A tyrosine in one of the target's loops is the landmark of this site, with three side chains of the starting binder resting against it. The target is a DUF7698 family protein from Eubacterium, possibly just one domain of it, and the binder is a 124-residue nanobody. All structures and binding effects here are computed predictions, not measurements.

Target sequence: MKKIKLFEDLEKGIVNYKEVKFNNTLYVAYQHAKQSGNDLIDFDEVIWDRDVEDIMDFCKENDIKQFTISSTYSSLIETVALFEENGAKLRGLTKTKSCIKDYMTGEPKMIPAFLMVI

Starting nanobody: QVQLQESGGGLVQPGGSLRLSCAASGRGLNFAVAGWFRQAPGKGREFVASIVWFLGITDYTDSVKGRFTISRDNAKNTMYLQMNNLKPEDTATYYCARSYYFGDTSPESEYDHWGQGTQVTVSS

In silico complex, binder last:
Amino acid sequence: MKKIKLFEDLEKGIVNYKEVKFNNTLYVAYQHAKQSGNDLIDFDEVIWDRDVEDIMDFCKENDIKQFTISSTYSSLIETVALFEENGAKLRGLTKTKSCIKDYMTGEPKMIPAFLMVI
Amino acid sequence: QVQLQESGGGLVQPGGSLRLSCAASGRGLNFAVAGWFRQAPGKGREFVASIVWFLGITDYTDSVKGRFTISRDNAKNTMYLQMNNLKPEDTATYYCARSYYFGDTSPESEYDHWGQGTQVTVSS
């Protein structure tokens, strides 16, 4: 089952959340994408090598060919290198809407992110 | 790194109330599942309550149902535990935590980020 369908079913109450298990960063990114209106899904928390593997698997399962990484939790050079070892390529810098809103305007804050392509 | 900070602990008489807060900092401002644990002297750390952040679904250990309420404020990236009708057996250090995996998070081993703890003492 593709993980996006699973997330939708969780929201509808069709699937019991205690009967599934997946990386937290995937569900957070999915929720952020829905709430922000970003054209590309953004992953704002990449801490461990396994997070990269799980993100790449998620993208392949759902035919996601482009995504952004706004995470700064770990070494950015090592993070990009690990994504490239797992089949993505860095295309450059872009901006993405954060889940954090600008406190002055109430609008989503625009933050820098790496544009990754598969 | 996500950093968690508890506050709101203290000394209270039986039947009293306290509200614990858990503030998260760092760039990962959203959780999939967050929870409260407690540890009494000489005992292991036990599950108290959890919340599925985006869905608002809560779970509680049986001994606190009807007395404790977990909640969150997404705008402040803060989780709360409202503790009412406190009993001496509720005396413990209370910890907030964030799970690494989405799913059943009653086991302590499912949590990868922990606060430092806040003391709650209920004494007659």

Residues are numbered sequentially along each chain, not by an antibody scheme. The nanobody's CDR1 loop meets target Asn24, Val28 and Tyr73, while CDR2 covers the landmark, Tyr17, and part of a nearby helix. CDR3 runs along target residues 20 to 24 and reaches charged groups such as Lys21 and Arg50. Every mutation is made in the binder, on the running best, which begins as the starting nanobody.

## Position 102

Would changing phenylalanine 102 to methionine be expected to raise or lower binding to the target? Raise it, most likely.

In CDR3, Phe102 lies against target Leu10, Tyr17, Val20, Phe22 and Tyr27. Methionine keeps only Tyr17 and Phe22, along with the backbone hydrogen bond to Phe22. Elsewhere, binder Asn30 gains a hydrogen bond to target Asp44 and binder Tyr101 settles against target Arg50, though binder Tyr100 leaves target Trp48. The thinner packing at 102 does not explain the gain, but a flexible hydrophobic chain may let the loops seat better. This mutant becomes the running best.

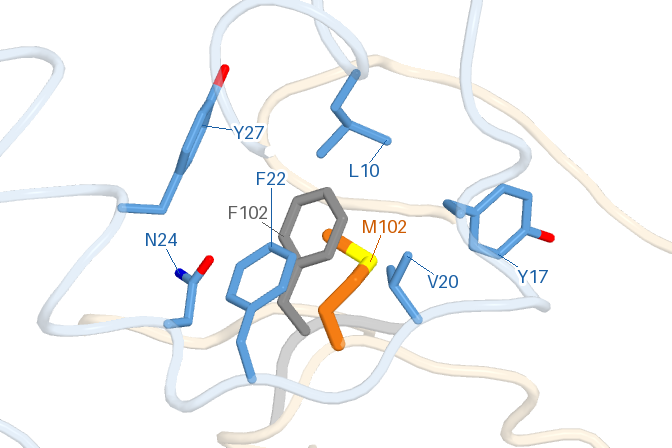
Phenylalanine 102 to methionine near target Tyr17, Phe22 and Tyr27, with the old side chain gray, the new one orange and target residues blue. Each close-up shows one of several predicted models, with close polar atoms joined by dashes; the discussion ignores those that don't recur across predictions.

## Positions 55 and 101

Is the mutant with leucine 55 to lysine and tyrosine 101 to arginine a stronger or weaker binder than the running best? Much weaker, by prediction.

In the running best, Leu55 of CDR2 touches target Leu10. Tyr101 of CDR3 lies across target Lys21, Phe22, Asn23 and Arg50 and hydrogen-bonds to Asn23 and Asp54. The mutant yields no reliable binding geometry. Positive charges may be unwelcome beside a leucine or among basic residues, but this pair cannot separate the two effects.

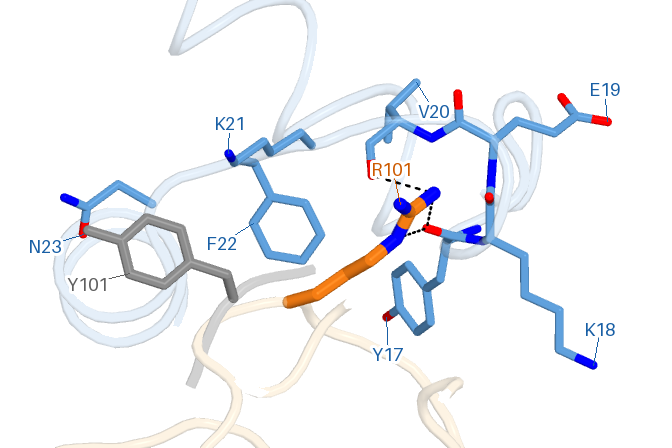
Tyrosine 101 to arginine, with target Lys21, Phe22 and Asn23.

## Position 104

Is aspartate 104 to serine an upgrade over the running best for binding? No, it is predicted to be a large downgrade.

Asp104 of CDR3 rests against target Lys18, whereas serine has no lasting contact with the target. The penalty is large for so modest a contact, so the negative charge near the lysine, or aspartate's influence on loop shape, may also matter.

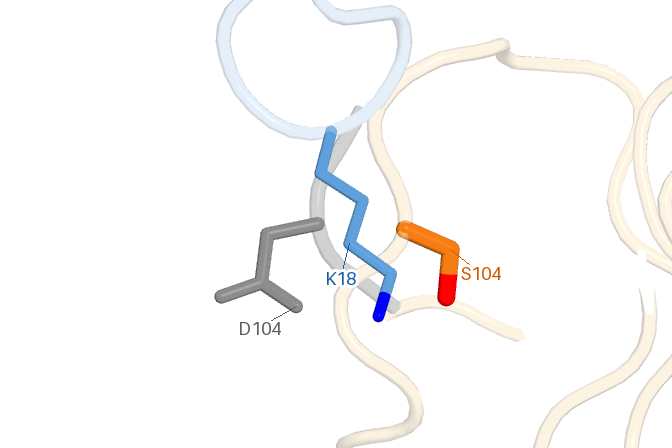
Aspartate 104 to serine, beside target Lys18.

## Positions 29 and 31

Does changing leucine 29 to alanine and phenylalanine 31 to arginine weaken or strengthen the association with the target? It weakens the modelled association.

Both CDR1 residues meet the target through their backbones. Position 31 keeps its hydrogen bond to target Asn24, but position 29 loses its bond to Glu45. Between them, binder Asn30 lets go of target Asn24, Val28 and Asp44. The original side chains may help shape the loop, though neither mutation can be singled out.

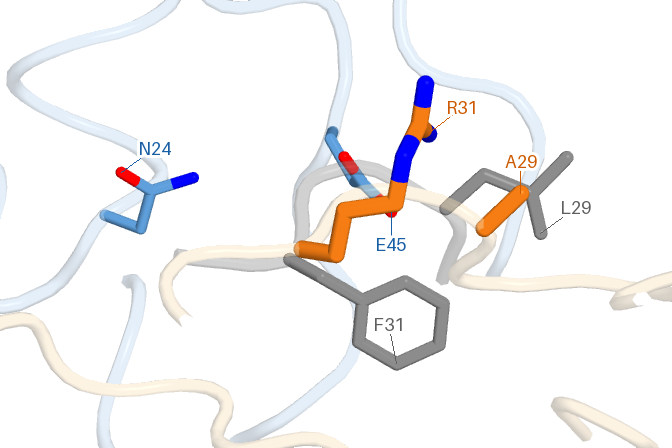
Leucine 29 to alanine and phenylalanine 31 to arginine, with target Asn24 and Glu45.

## Positions 28 and 101

Would glycine 28 to glutamine, with tyrosine 101 to phenylalanine, likely compromise the binder's hold? Yes, and the predicted loss is severe.

Gly28 of CDR1 only grazes the target, while glutamine there gains a backbone hydrogen bond to target Tyr73. Phe101 keeps the tyrosine's packing but, lacking a hydroxyl, loses the bonds to target Asn23 and Asp54. Binder Asn30 also releases target Asp44. The missing hydroxyl is a plausible cause, as is the loss of glycine's flexibility.

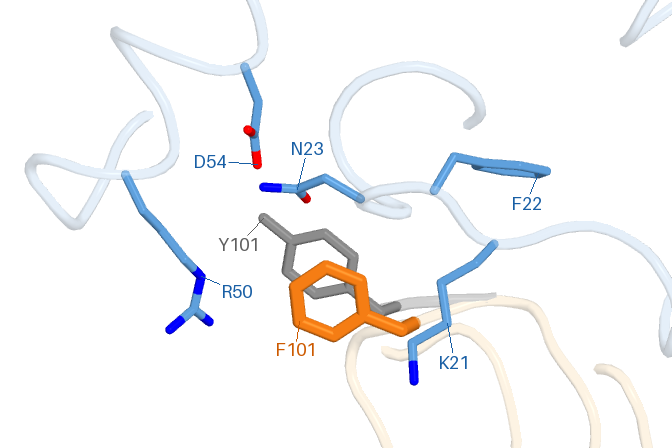
Tyrosine 101 to phenylalanine, with target Asn23, Arg50 and Asp54.

## Positions 59 and 104

Would aspartate 59 to phenylalanine, with aspartate 104 to isoleucine, be expected to raise or lower binding? Lower it sharply, most likely.

Both aspartates attend target Lys18, with Asp59 of CDR2 forming a salt bridge and Asp104 lying against it. The mutant cannot be placed on the target with confidence. Two hydrophobic replacements probably leave the lysine without a suitable partner.

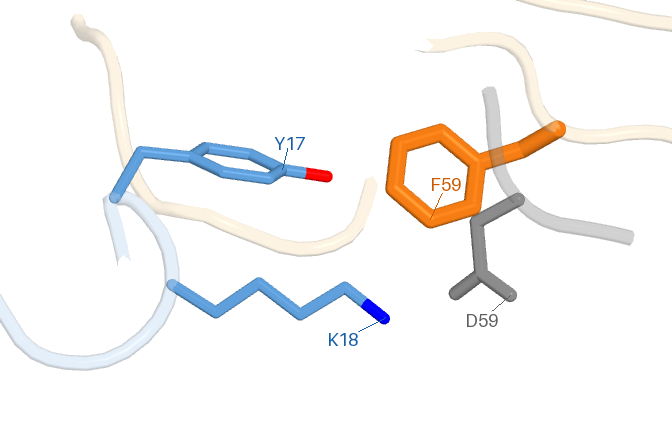
Aspartate 59 to phenylalanine, near target Tyr17 and Lys18.

## Arginine at 101

Is the mutant with only tyrosine 101 to arginine a stronger or weaker binder than the running best? It is computed to be far weaker.

Arginine holds none of the tyrosine's contacts steadily, perhaps because target Lys21 and Arg50 repel it. Binder Asn30 also trades its bonds to target Asp44 and Glu45 for one to Thr25. This mutation is thus enough for a large predicted loss without the earlier lysine at 55.

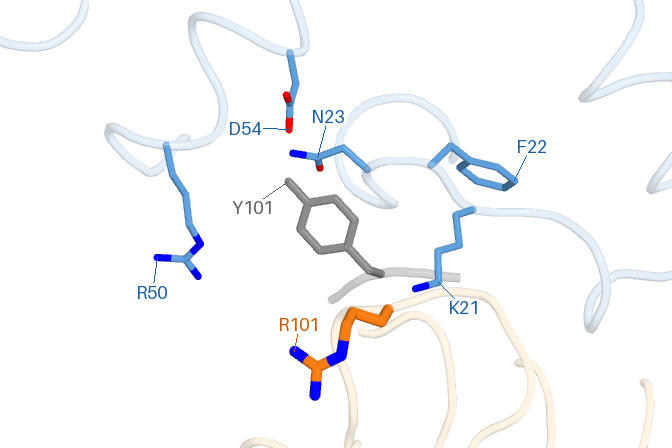
Tyrosine 101 to arginine, among target Lys21, Phe22, Arg50 and Asp54.

## Glutamine at 101

Is tyrosine 101 to glutamine an upgrade for binding? No, the prediction is a downgrade.

Glutamine touches only target Lys21, giving up Phe22, Asn23, Arg50 and Asp54. Being neutral may explain why it fares less badly than arginine, but an amide apparently cannot replace a broad ring with a polar tip.

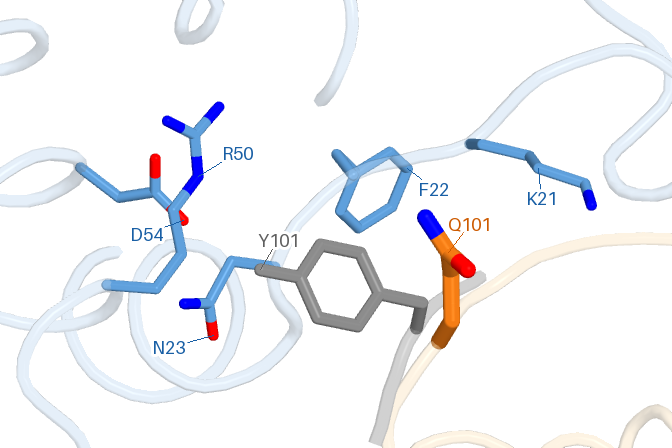
Tyrosine 101 to glutamine, with target Lys21, Phe22, Asn23 and Asp54.

## Positions 29 and 33

Does changing leucine 29 to asparagine and valine 33 to isoleucine weaken or strengthen the association? It is predicted to strengthen it.

Asn29 preserves the backbone bond to target Glu45. Val33, also in CDR1, has no stable target contact, but isoleucine is one carbon larger and reaches target Tyr17. Binder Asn30 adds packing and a hydrogen bond with target Thr25, and binder Asp59 now packs against target Lys18. Better cover for the tyrosine ring is an appealing explanation, though the mutations share the credit. Both are carried into the new running best.

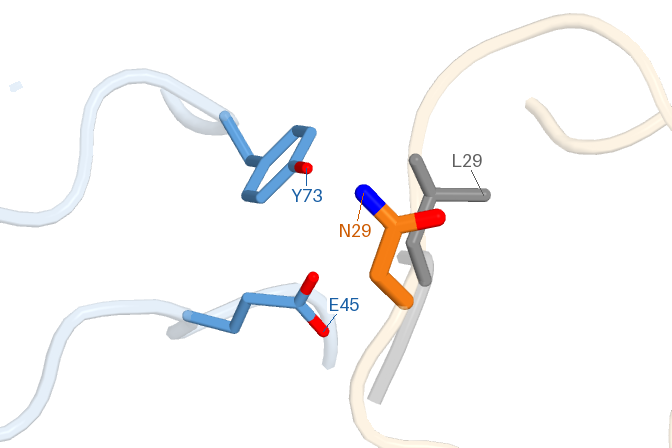
Leucine 29 to asparagine, near target Glu45 and Tyr73.

## Positions 103 and 104

Would glycine 103 to arginine, with aspartate 104 to glutamate, likely compromise the hold? Yes, heavily, according to the prediction.

Gly103 of CDR3 skims target Tyr17, Lys18 and Val20, and Asp104 leans on Lys18. No dependable complex emerges for the mutant. Arginine may crowd this spot and repel the lysine, or glutamate may be too long despite keeping the charge.

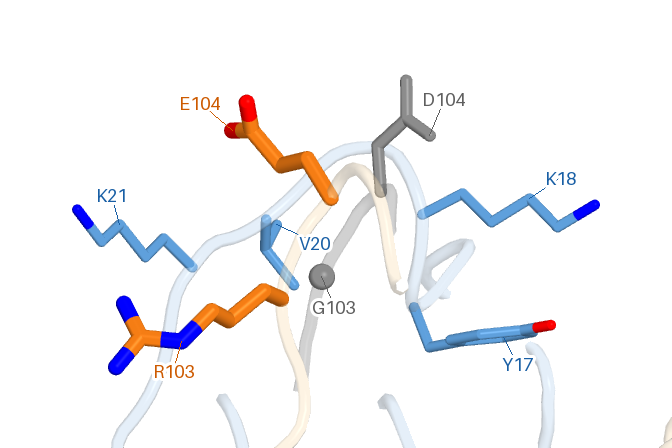
Glycine 103 to arginine and aspartate 104 to glutamate, near target Tyr17, Lys18 and Val20.

## Position 30

Would asparagine 30 to glutamate be expected to raise or lower binding? Lower it, most likely.

Asn30 is a hub of CDR1, bonding to target Asn24 and Glu45 through its backbone and also hydrogen-bonding to Thr25 and Asp44. Glutamate still touches Val28 and Glu45, but loses all these bonds and puts its negative charge close to Glu45. Binder Arg27 gains a salt bridge to that residue, while binder Asp112 loses one to target Arg50. This acidic patch seems to prefer a neutral hydrogen-bond donor.

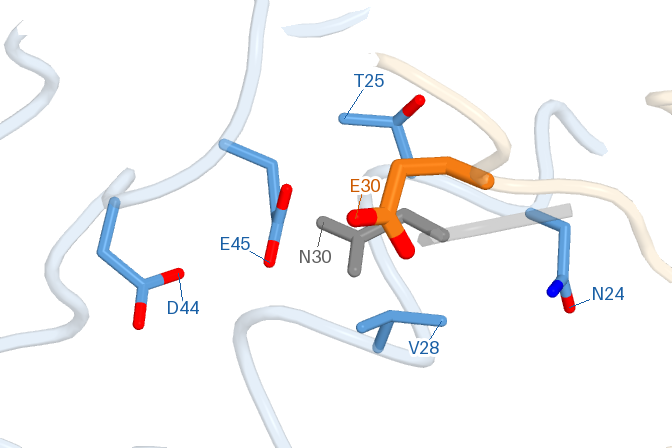
Asparagine 30 to glutamate, with target Asn24, Thr25, Asp44 and Glu45.

## Positions 27 and 52

Is the mutant with arginine 27 to alanine and valine 52 to phenylalanine a stronger or weaker binder than the running best? Weaker, as modelled.

Arg27 of CDR1 hydrogen-bonds to the backbone of target Thr72 and Tyr73, whereas alanine keeps only the packing against Tyr73. In CDR2, Phe52 touches target Tyr17 as valine does. Binder Leu55 and Asp104 lose target Leu10 and Lys18, respectively. The missing bonds, a shift caused by the larger ring, or both could be responsible.

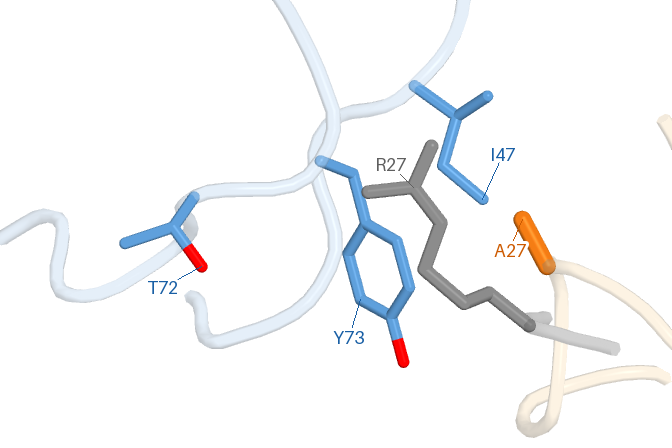
Arginine 27 to alanine, beside target Thr72 and Tyr73.

## Positions 100 and 101

Is tyrosine 100 to histidine, with tyrosine 101 to aspartate, an upgrade for binding? No, a steep downgrade is expected.

His100 retains the CDR3 backbone bond to target Asn24 but loses the packing on Ile47. Asp101 touches target Phe22 and forms a salt bridge with Arg50, yet gives up Lys21, Asn23 and Asp54. CDR1 also loses contacts with target Thr25 and Glu45. One new charge pair apparently cannot repay these combined losses.

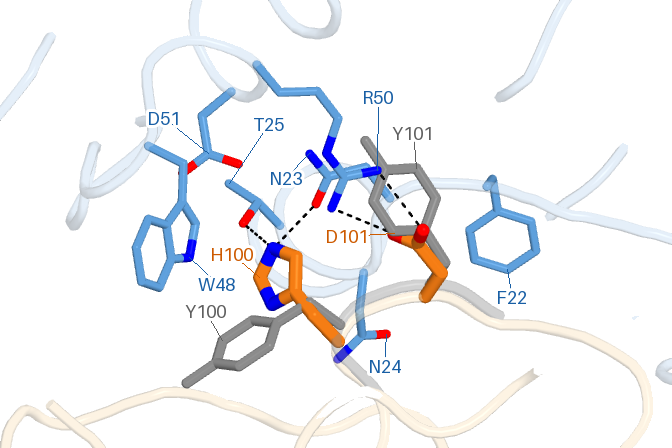
Tyrosine 100 to histidine and tyrosine 101 to aspartate, with target Phe22, Asn24 and Arg50.

## Positions 33 and 59

Does changing isoleucine 33 back to valine and aspartate 59 to asparagine weaken or strengthen the association? It weakens it in the prediction.

Valine again falls short of target Tyr17. Asn59 hydrogen-bonds to target Tyr17 and Lys18 but cannot form the salt bridge, and CDR1 loses bonds to target Asp44 and Glu45. The result fits a role for both the isoleucine and the charge without isolating either.

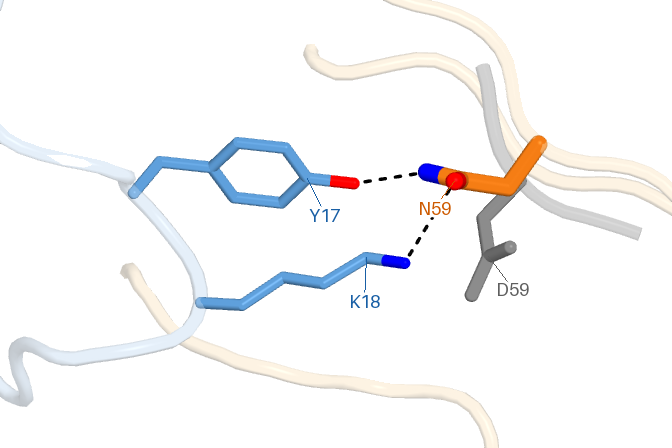
Aspartate 59 to asparagine, beside target Tyr17 and Lys18.

## Position 28

Would glycine 28 to arginine likely compromise the hold? Yes, it would probably loosen.

In the running best, Gly28 makes a backbone hydrogen bond to target Tyr73. Arginine exchanges this for a hydrogen bond to Asn23, packing on Ile47 and Trp48, and a salt bridge with Asp51. Meanwhile binder Asn30 loses target Asp44, and binder Asp59 loses its packing on target Lys18. The new contacts look attractive, so the cost may lie in a backbone shape that suits glycine.

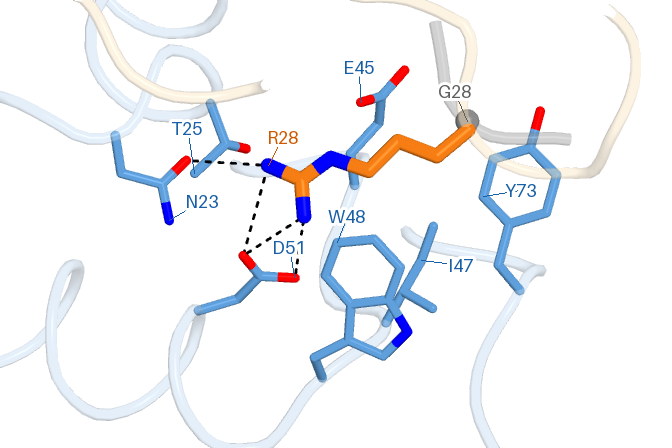
Glycine 28 to arginine, with target Asn23, Ile47, Trp48, Asp51 and Tyr73.

## Positions 28 and 101 again

Would glycine 28 to phenylalanine, with tyrosine 101 to threonine, be expected to raise or lower binding? Lower it greatly, most likely.

Phe28 loses the bond to target Tyr73 and merely brushes Glu45. Thr101, like glutamine earlier, reaches only target Lys21. The salt bridge from binder Asp112 to target Arg50 disappears too. Both positions have resisted single mutations, so both may contribute.

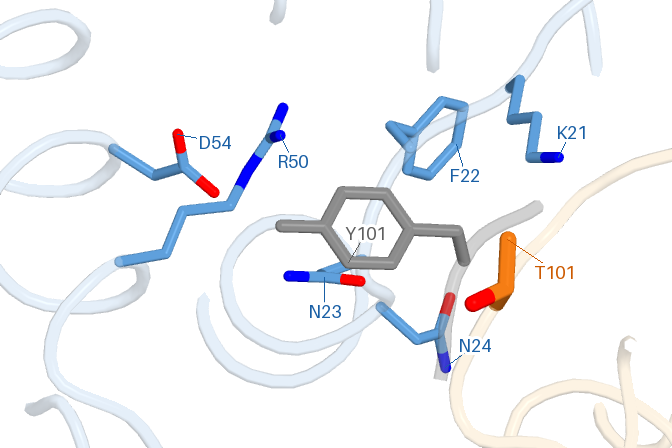
Tyrosine 101 to threonine, with target Lys21, Phe22, Arg50 and Asp54.

## Position 32

Is the alanine 32 to glutamine mutant a stronger or weaker binder than the running best? The prediction makes it much weaker.

Ala32 of CDR1 sits against target Asn24, which also bonds to the backbone of binder Asn30, Phe31 and Tyr100. With glutamine, the binding arrangement becomes uncertain. There is probably too little room for a longer side chain at this junction.

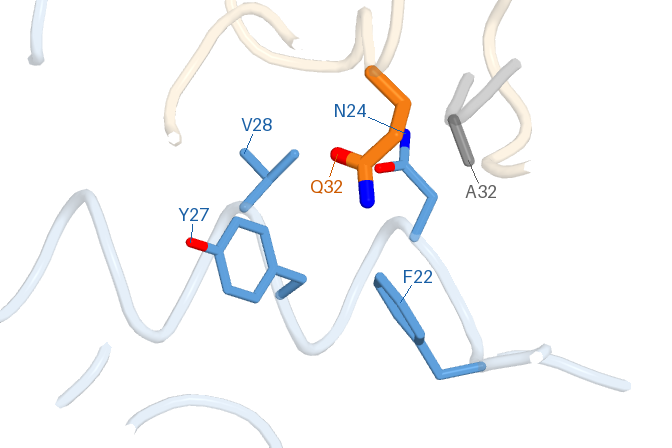
Alanine 32 to glutamine, near target Phe22, Asn24, Tyr27 and Val28.

## Position 100

Is tyrosine 100 to phenylalanine an upgrade for binding? No, it is a predicted downgrade.

The backbone bond to target Asn24 survives, while the ring's packing moves from target Ile47 to Trp48. The hydroxyl has no evident bonding partner in the running best, so the contacts do not clearly explain the loss.

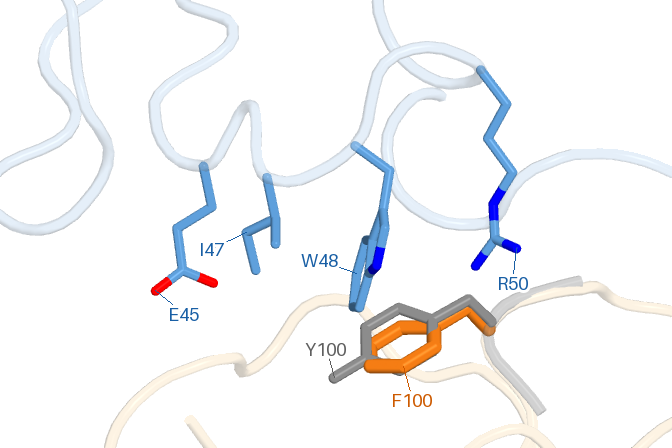
Tyrosine 100 to phenylalanine, near target Ile47 and Trp48.

## What this target wants

The best design overall carries leucine 29 to asparagine, valine 33 to isoleucine and phenylalanine 102 to methionine. Its interface is modelled with confidence, and it is predicted to bind far better than the starting nanobody.

Final nanobody: QVQLQESGGGLVQPGGSLRLSCAASGRGNNFAIAGWFRQAPGKGREFVASIVWFLGITDYTDSVKGRFTISRDNAKNTMYLQMNNLKPEDTATYYCARSYYMGDTSPESEYDHWGQGTQVTVSS

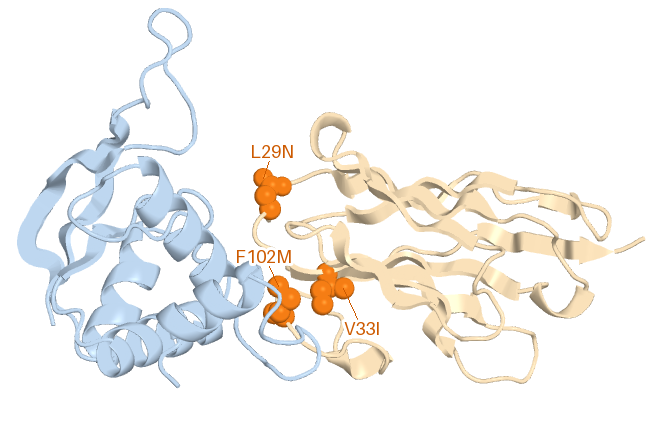
The whole final complex, with the target pale blue, the binder pale orange and the side chains that differ from the start as orange spheres.

In CDR3, the predictions favor tyrosine at 101, whose ring lies across target Lys21, Phe22, Asn23 and Arg50 and whose hydroxyl can reach Asp54. They also favor tyrosine over phenylalanine at 100, and flexible methionine over phenylalanine at 102. Target Lys18 appears to want short acidic partners at binder 59 and 104, with the more direct evidence at 104.

In CDR1, they favor glycine at 28, a neutral amide at 30 and a small side chain at 32, preserving the hydrogen bonds to target Asn24, Asp44, Glu45 and Tyr73. Asparagine at 29 and isoleucine at 33, which reaches target Tyr17, are favored as a pair. Arginine at 27 seems worth keeping, though it is never changed alone.

The predictions argue against replacing binder Tyr101, adding bulk at 28 or 32, placing an acid at 30 beside target Glu45, and removing the acids near target Lys18. On this surface, a new salt bridge or extra packing is no guarantee of better predicted binding when existing contacts are lost in exchange.